# Designing an antibody against an archaeal SCP2 domain

The target was an SCP2 domain-containing protein from Archaea, possibly a single domain of it, and the binder was an antibody Fv. All structures and binding effects described here were predicted by computation rather than measured in a laboratory.

Target sequence: MGQKSGGRKMSGLKTFLEELTKKINEKALNLVKEWIGDKYHGKIIEFEVGDIKGMQKAYHIVFTKKGAKFKEGEYPSPDLIYRSDEETLKGVLAGKIPEKEVRKTWKLIIMGDAHEMDPFSHIVATALKG

Starting design: VH: QVQLVQSGAEVKKPGSSVKVSCKASGYTLSDSFTHWVRQAPGQGLEWMGEILPSLAYIDYNQRFKGRVTITADESTSTAYMELSSLRSEDTAVYYCAREKNLFGFIFDIWGQGTLVTVSS VL: DIVMTQTPLSLSVTPGQPASISCRSSQSLLNSFGITLLHWYLQKPGQSPQLLIYEVSNRASGVPDRFSGSGSGTDFTLKISRVEAEDVGVYYCMQGYMAPVTFGQGTKLEIK

A model of the two together, with the target as the first chain:
């Protein structure tokens, strides 16, 4: 359950994903276009706050040839789902928590099309590199 | 030039709080991780936490159990670390450091350090 | 937490002679991108730590080539081919593989 008191609003997963989506469009748009290609409309990556028993809330990013768009809520059939607590989701995405370590302990659950993991991770890593 | 300049030494009583500042110059604070590391007298180095303002990302070493708060003010290019419920064991030099890239925890620029003494 | 163990804790070297410092991690520091996240810092007397070697073997800017790093898996070594007076201080290894990042205990290098 995140920070209580930062001097700045270092808020939860929603704000993190909104800013990450911005950086993807600013720094990794070409990789998004390569990933999406000409073959179909887009891909959806969902982030769920929860555990093996279920989830409390969800967010997703829609990737198309035009870029990435952040959305609140569940999507009916996302291509890939990352489920964990907010701090773990942020840490994995920021490259500060190795996803393999938290998967081994079931702290991070990944569902859906596993082939999408590497391209998505590469886009995120590129967006975060200066 | 790229540098981090910290606030001056402080003497505190047990149970109080201290807030150390770290002013960045020569680069954009919000686009880099800033870390806090402390060193008790004659001892090694202990990582306290980190902040990346542009992604609203903060992480803390759980050893401090909610006593540490890390913040940043982009308008003044200054990061802050506040440690509450001070004990004599918190007597240390507190450093801020910049991470070279966004991955790998490579601390390429360090502040000069701030001595915080918790009186006995 | 990943434990980092340095040996020796203290080292006294005649100027011009080599020095070697070992660092061992409690688990592999190799990430999924094939990068081993082991770094070395030097803290000269009265100064802040300064980056010396990053990712096992890369010298930081301004670091003389008499400093070299090596290792793999869990065993790492910092070498100084010819120790100079300006090299005195405490050397720390650090793992950057995962938070909380952790340092070795330090190796104090002195001139004999």
């Amino acid at each position: 359950m995140g920070q209580k008191s930062g001097g700045r609003k270092m808020s939860g997963l929603k704000t993190f994903l909104e800013e990450l989506t911005k950086k993807i469009n600013e720094k990794a748009l070409n990789l998004v276009k390569e990933w999406i290609g000409d073959k179909y409309h887009g891909k959806i990556i969902e982030f769920e706050v929860g555990d093996i028993k279920g989830m409390q809330k969800a967010y997703h990013i829609v990737f198309t040839k035009k870029g990435a768009k952040f959305k609140e809520g569940e999507y009916p059939s996302p291509d890939l789902i990352y489920r964990s607590d907010e701090e773990t989701l942020k840490g994995v995405l920021a490259g500060k928590i190795p996803e393999k370590e938290v998967r081994k302990t079931w702290k991070l659950i990944i569902m859906g099309d596993a082939h999408e993991m590497d391209p998505f991770s590469h886009i995120v890593a590129t967006a975060l590199k200066g | 030039q790229v540098q981090l300049v910290q606030s001056g030494a402080e003497v505190k009583k047990p149970g109080s709080s201290v807030k150390v500042s770290c002013k960045a110059s020569g680069y954009t604070l919000s686009d880099s991780f800033t870390h806090w590391v402390r060193q008790a007298p004659g001892q090694g180095l202990e990582w306290m936490g980190e902040i990346l303002p542009s992604l609203a990302y903060i992480d803390y070493n759980q050893r401090f159990k909610g006593r540490v708060t890390i913040t940043a003010d982009e308008s003044t290019s200054t990061a802050y670390m506040e440690l509450s419920s001070l004990r004599s064991e918190d007597t240390a030099v507190y450093y801020c450091a910049r991470e070279k890239n966004l991955f790998g925890f490579i601390f390429d620029i360090w502040g000069q350090g701030t001595l915080v003494t918790v009186s006995s | 937490d990943i434990v980092m163990t340095q040996t020796p804790l203290s080292l006294s070297v005649t100027p011009g002679q080599p020095a070697s410092i070992s660092c061992r991690s409690s688990q592999s520091l190799l990430n999924s991108f094939g990068i081993t996240l082991l770094h070395w810092y030097l803290q000269k007397p009265g100064q802040s730590p300064q980056l010396l070697i990053y990712e096992v073997s890369n010298r930081a800017s301004g670091v003389p080539d008499r400093f070299s790093g090596s290792g793999s898996g869990t065993d790492f070594t910092l070498k100084i081919s010819r120790v100079e007076a300006e090299d005195v201080g405490v050397y720390y290894c650090m793992q950057g593989y995962m938070a909380p990042v952790t340092f070795g205990q330090g190796t104090k290098l002195e001139i004999k």

Numbering is sequential along each chain, with antibody residues marked heavy or light.

The site combined target helices and loops, with hydrophobic Phe16, Leu20 and Leu128 lying among charged residues. In the starting design, target Lys96 formed salt bridges with heavy Glu50 and Glu99 and lay against heavy Phe33, Tyr57 and Phe105. The light chain met target Pro98 and Glu101.

## CDR-H3 and the target's lysines

Round 1 introduced heavy F105Y in CDR-H3, and predicted affinity fell far below that of the starting design. The phenylalanine had rested against target Lys96, whereas the tyrosine variant could not be placed reliably. Tyrosine adds only a hydroxyl, which may have been held by the rigid ring where it found no hydrogen-bond partner.

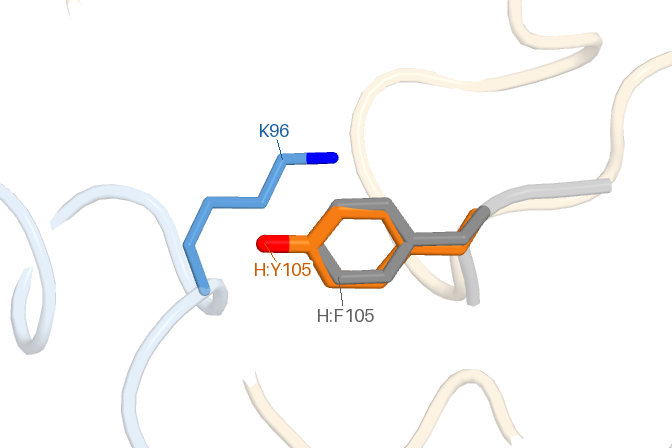
Heavy F105Y beside target Lys96, with the old side chain gray, the new one orange and the target blue. Each close-up shows one of several predicted models, with close polar atoms joined by dashes; only those that persist from model to model count as bonds in the text.

In round 2, heavy I106M in CDR-H3 scored above the starting design and became the best design so far. Neither side chain touched the target consistently, but the binding pose moved. Heavy Phe33 now met target Lys129, heavy Glu99 gained a salt bridge to that lysine, and heavy Leu102 exchanged target Leu128 for Ala125. The benefit was probably indirect, with unbranched methionine letting the loop settle differently.

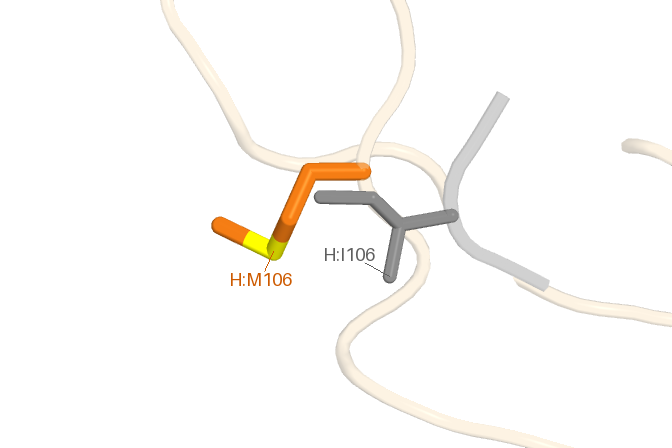
Heavy I106M, with no target residue near enough to draw.

Heavy N101D, also in CDR-H3, lowered predicted affinity in round 3 and was dropped. Asn101 had made a backbone hydrogen bond to target Lys129, while aspartate merely leaned against it. The antibody shifted and gained contacts, including a backbone hydrogen bond between heavy Ala56 and target Lys90, but lost others, including the salt bridge from heavy Asp31 to target Lys23. Placing an acid beside a lysine did not guarantee a salt bridge.

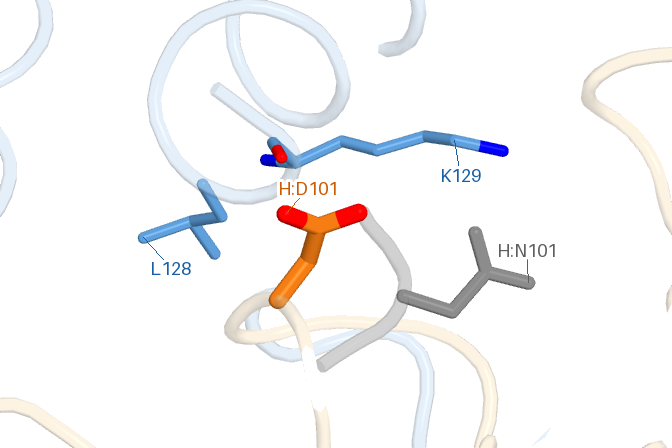
Heavy N101D near target Leu128 and Lys129, with the old binder superimposed on the new pose.

Round 4 combined heavy G104E/light F33Q, in CDR-H3 and CDR-L1, and scored far below the best design so far. Heavy Gly104 had made backbone hydrogen bonds to target Lys96 and Lys129, and light Phe33 had covered target Ser121 and His122. No dependable complex emerged. Glutamate may have distorted the loop, or glutamine may have been a poor replacement for the aromatic ring.

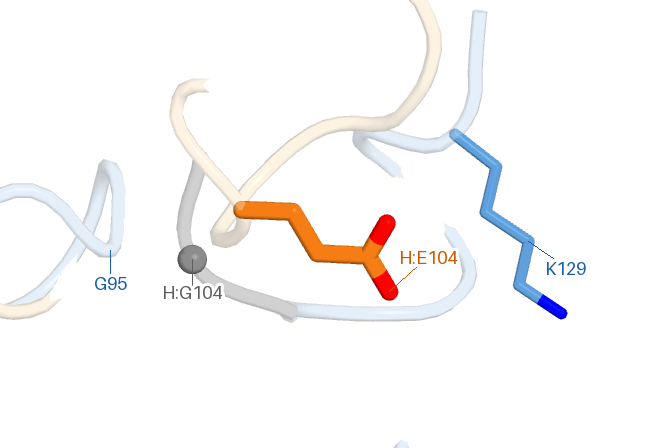
Heavy G104E with target Gly95 and Lys129.

## CDR-H2 and the surroundings of target Lys96

With heavy S54G in CDR-H2, predicted affinity fell sharply in round 5. Serine had only grazed target Glu19 and Lys23, and glycine kept a faint contact with Glu19. Elsewhere, heavy Phe33 and Glu99 lost their hold on target Lys129. The local contacts hardly explained so large a drop, though glycine may have loosened the loop.

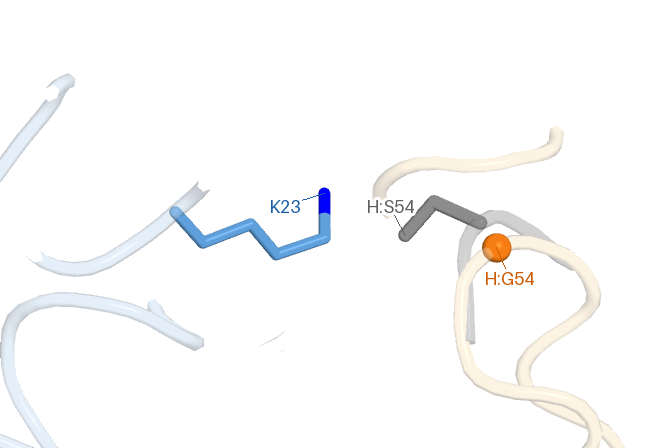
Heavy S54G next to target Lys23.

Round 6 tried heavy F33L/light Y97L, in CDR-H1 and CDR-L3, and the pair was computed to be strongly unfavorable. Heavy Phe33 had lain against target Lys96 and Lys129. Light Tyr97 had contacted target Pro98, Lys100 and Glu101, hydrogen-bonding to the last. The variant's placement was uncertain. Leucine offers neither a flat ring nor a hydroxyl, so either substitution could have been responsible.

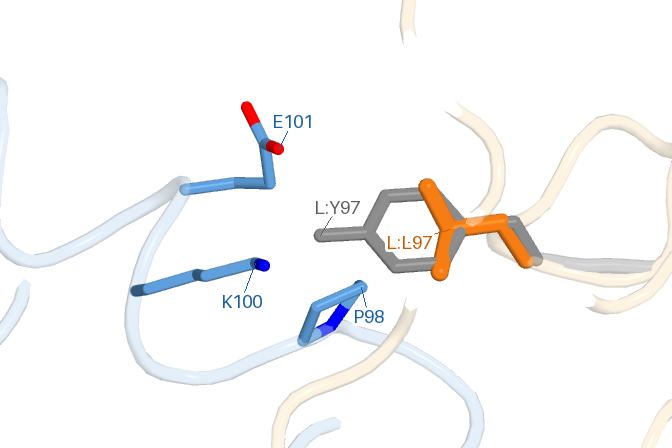
Light Y97L near target Pro98, Lys100 and Glu101, with the variant superimposed on the earlier pose.

Heavy L55Y/light A99Q, in CDR-H2 and CDR-L3, greatly underperformed in silico in round 7. Heavy Leu55 had nestled among target Phe16, Glu19, Lys23 and Leu128, with a backbone hydrogen bond to Ser11, while light Ala99 had just brushed target Lys96. Both replacements were larger, so crowding at either position might explain why no convincing binding mode remained.

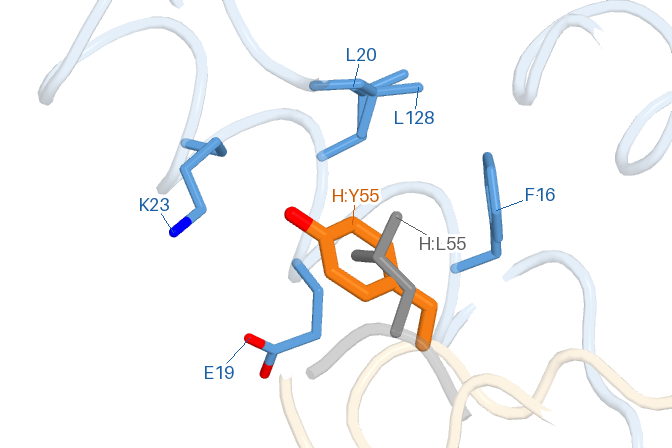
Heavy L55Y among target Phe16, Glu19, Leu20, Lys23 and Leu128.

In round 8, predicted affinity was far lower for heavy A56W/G104D, in CDR-H2 and CDR-H3. Heavy Ala56 had lightly touched target Met10 and Ser11, and heavy Gly104 had made the backbone bonds to target Lys96 and Lys129. The new complex could not be modelled with confidence. Both small residues may have occupied places with little spare room.

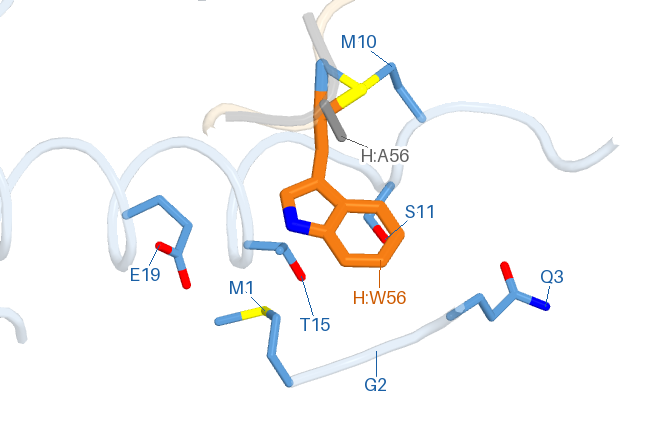
Heavy A56W with nearby target residues, including Met10, Ser11, Thr15 and Glu19.

Round 9 brought heavy A56G/F105R to the same loops, and predicted affinity rose, so both substitutions joined heavy I106M in the best design so far. Where alanine had only skimmed the target, heavy Gly56 formed a backbone-to-backbone hydrogen bond with target Ser11. Heavy Arg105 preserved the packing against target Lys96 and added a hydrogen bond to its backbone, although this put like charges close together.

The pose moved, costing the salt bridge from heavy Glu50 to target Lys96 and the contacts of heavy Phe33 and Glu99 with target Lys129. Glycine may have allowed a closer approach, and flexible arginine may have reached a partner that tyrosine could not. Neither substitution was tested alone.

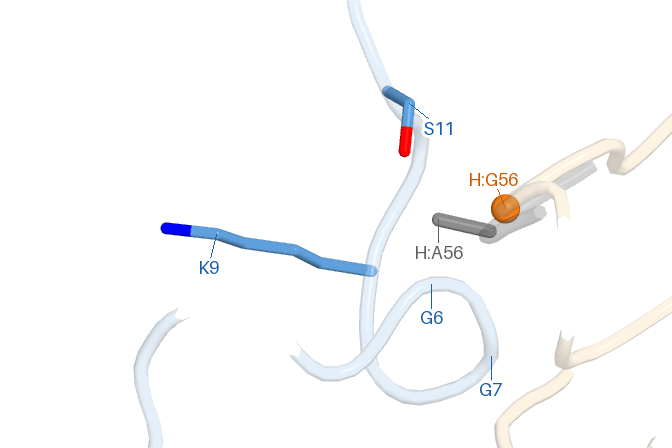
Heavy A56G beside target Gly6, Gly7, Lys9 and Ser11.

## CDR-L1 and the base of CDR-H3

Light L30V in CDR-L1 left predicted affinity essentially unchanged in round 10 and was not kept. Leucine had made a backbone hydrogen bond to target Lys100, which valine scarcely reached. That bond apparently contributed little.

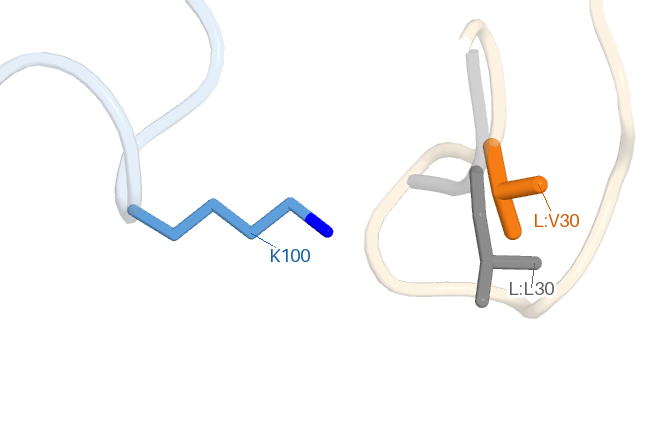
Light L30V next to target Lys100.

In round 11, heavy E99N in CDR-H3 scored far below the best design so far. Glutamate had supplied the remaining salt bridge to target Lys96, and the shorter, neutral asparagine gave no reliable pose. Because this substitution stood alone, it suggested directly that charge, reach or both mattered here.

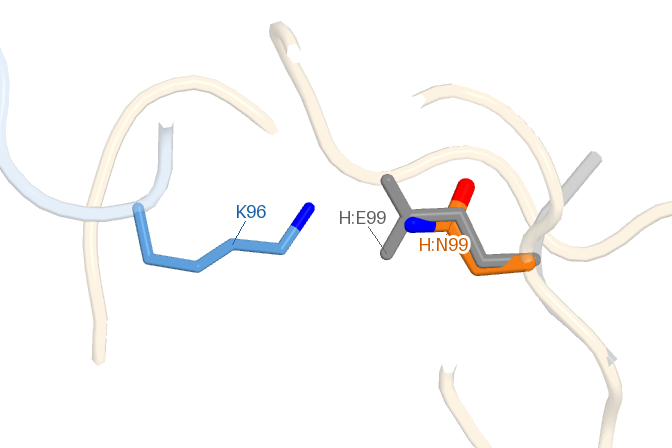
Heavy E99N near target Lys96, with the variant superimposed on the earlier pose.

## The patch around target Phe16 and Leu128

Round 12 paired heavy L55Y/L102I, in CDR-H2 and CDR-H3, and predicted affinity fell steeply. Both leucines had touched target Leu128, with heavy Leu55 also meeting target Phe16, Glu19, Leu20 and Lys23. The variant had no trustworthy placement. As in round 7, tyrosine may have been too bulky, but isoleucine's branching near the backbone could also have interfered.

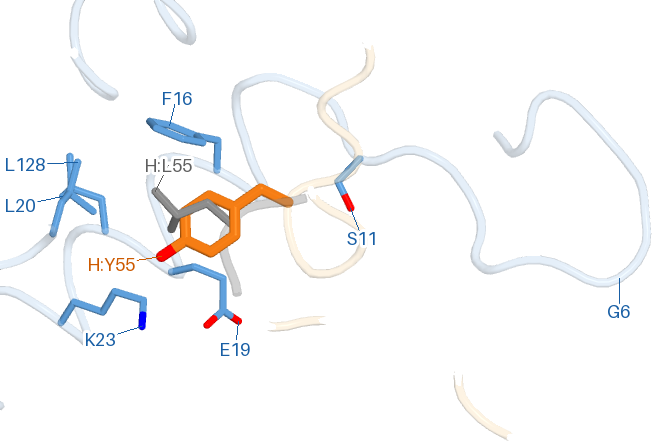
Heavy L55Y with target residues including Phe16, Leu20, Lys23 and Leu128.

Heavy S32N/L55M, in CDR-H1 and CDR-H2, outperformed the best design so far in silico in round 13 and replaced it. Heavy Asn32, like serine, only grazed target Gly130. Heavy Met55 retained leucine's packing partners and the backbone hydrogen bond to target Ser11, while heavy Asp31 lost a salt bridge to target Lys27. These contacts did not explain the gain. Pliable methionine may have fitted more snugly, or asparagine may have steadied its loop.

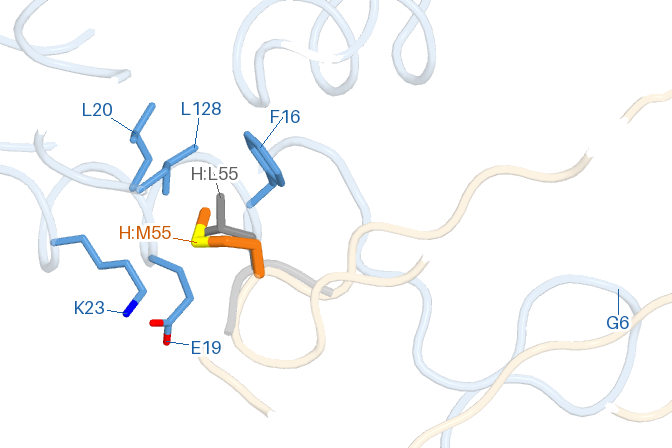
Heavy L55M with target residues including Phe16, Glu19, Leu20, Lys23 and Leu128.

In round 14, heavy D31L/M55I, in the same loops, was computed to be highly unfavorable. Heavy Asp31 had formed a salt bridge with target Lys23, and heavy Met55 had spanned the patch from target Phe16 to Leu128. No credible complex was predicted afterward. The missing charge, the stiffer shape of isoleucine or both could account for this.

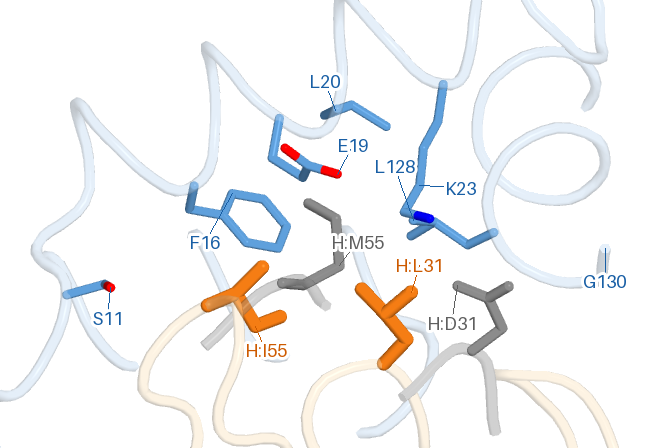
Heavy D31L/M55I with target residues including Ser11, Phe16, Lys23, Leu128 and Gly130.

## The whole interface

The best design overall came from round 13. It carried heavy S32N/L55M/A56G/F105R/I106M with an unchanged light chain, and its predicted affinity was far higher than the starting design's, with a confidently modelled interface.

Final design: VH: QVQLVQSGAEVKKPGSSVKVSCKASGYTLSDNFTHWVRQAPGQGLEWMGEILPSMGYIDYNQRFKGRVTITADESTSTAYMELSSLRSEDTAVYYCAREKNLFGRMFDIWGQGTLVTVSS VL: DIVMTQTPLSLSVTPGQPASISCRSSQSLLNSFGITLLHWYLQKPGQSPQLLIYEVSNRASGVPDRFSGSGSGTDFTLKISRVEAEDVGVYYCMQGYMAPVTFGQGTKLEIK

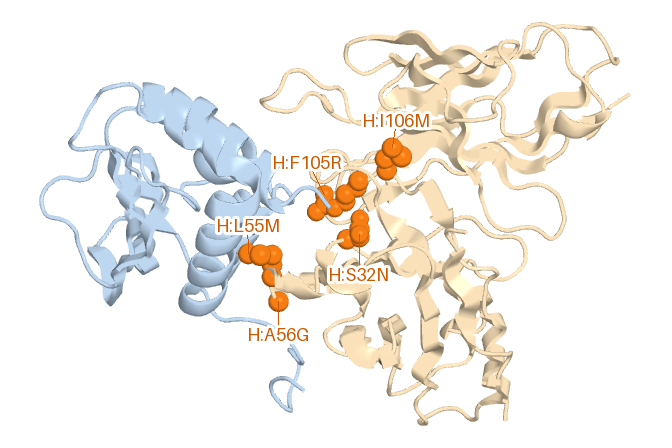
The final complex, with the target pale blue, the binder pale orange and side chains that differ from the start as orange spheres.

Around target Lys96, the predictions favored an acid at heavy 99 and retained aromatic rings at heavy 33 and 57. Heavy 105 accepted phenylalanine or, together with heavy Gly56, arginine. On the patch formed by target Phe16, Leu20 and Leu128, they favored leucine or methionine at heavy 55, with heavy Asp31 nearby to pair with target Lys23. Light Tyr97 and Met98 covered target Pro98 and Glu101.

The predictions also favored residues that probably shaped the loops: serine at heavy 54, a small residue at heavy 56, glycine at heavy 104 and methionine at heavy 106.

The clearest substitutions to avoid were heavy F105Y, S54G and E99N and, less severely, heavy N101D. Tyrosine or isoleucine at heavy 55, tryptophan at heavy 56, acids at heavy 104, and replacement of heavy Asp31, heavy Phe33, light Phe33 or light Tyr97 also looked unfavorable, though that evidence came only from paired substitutions.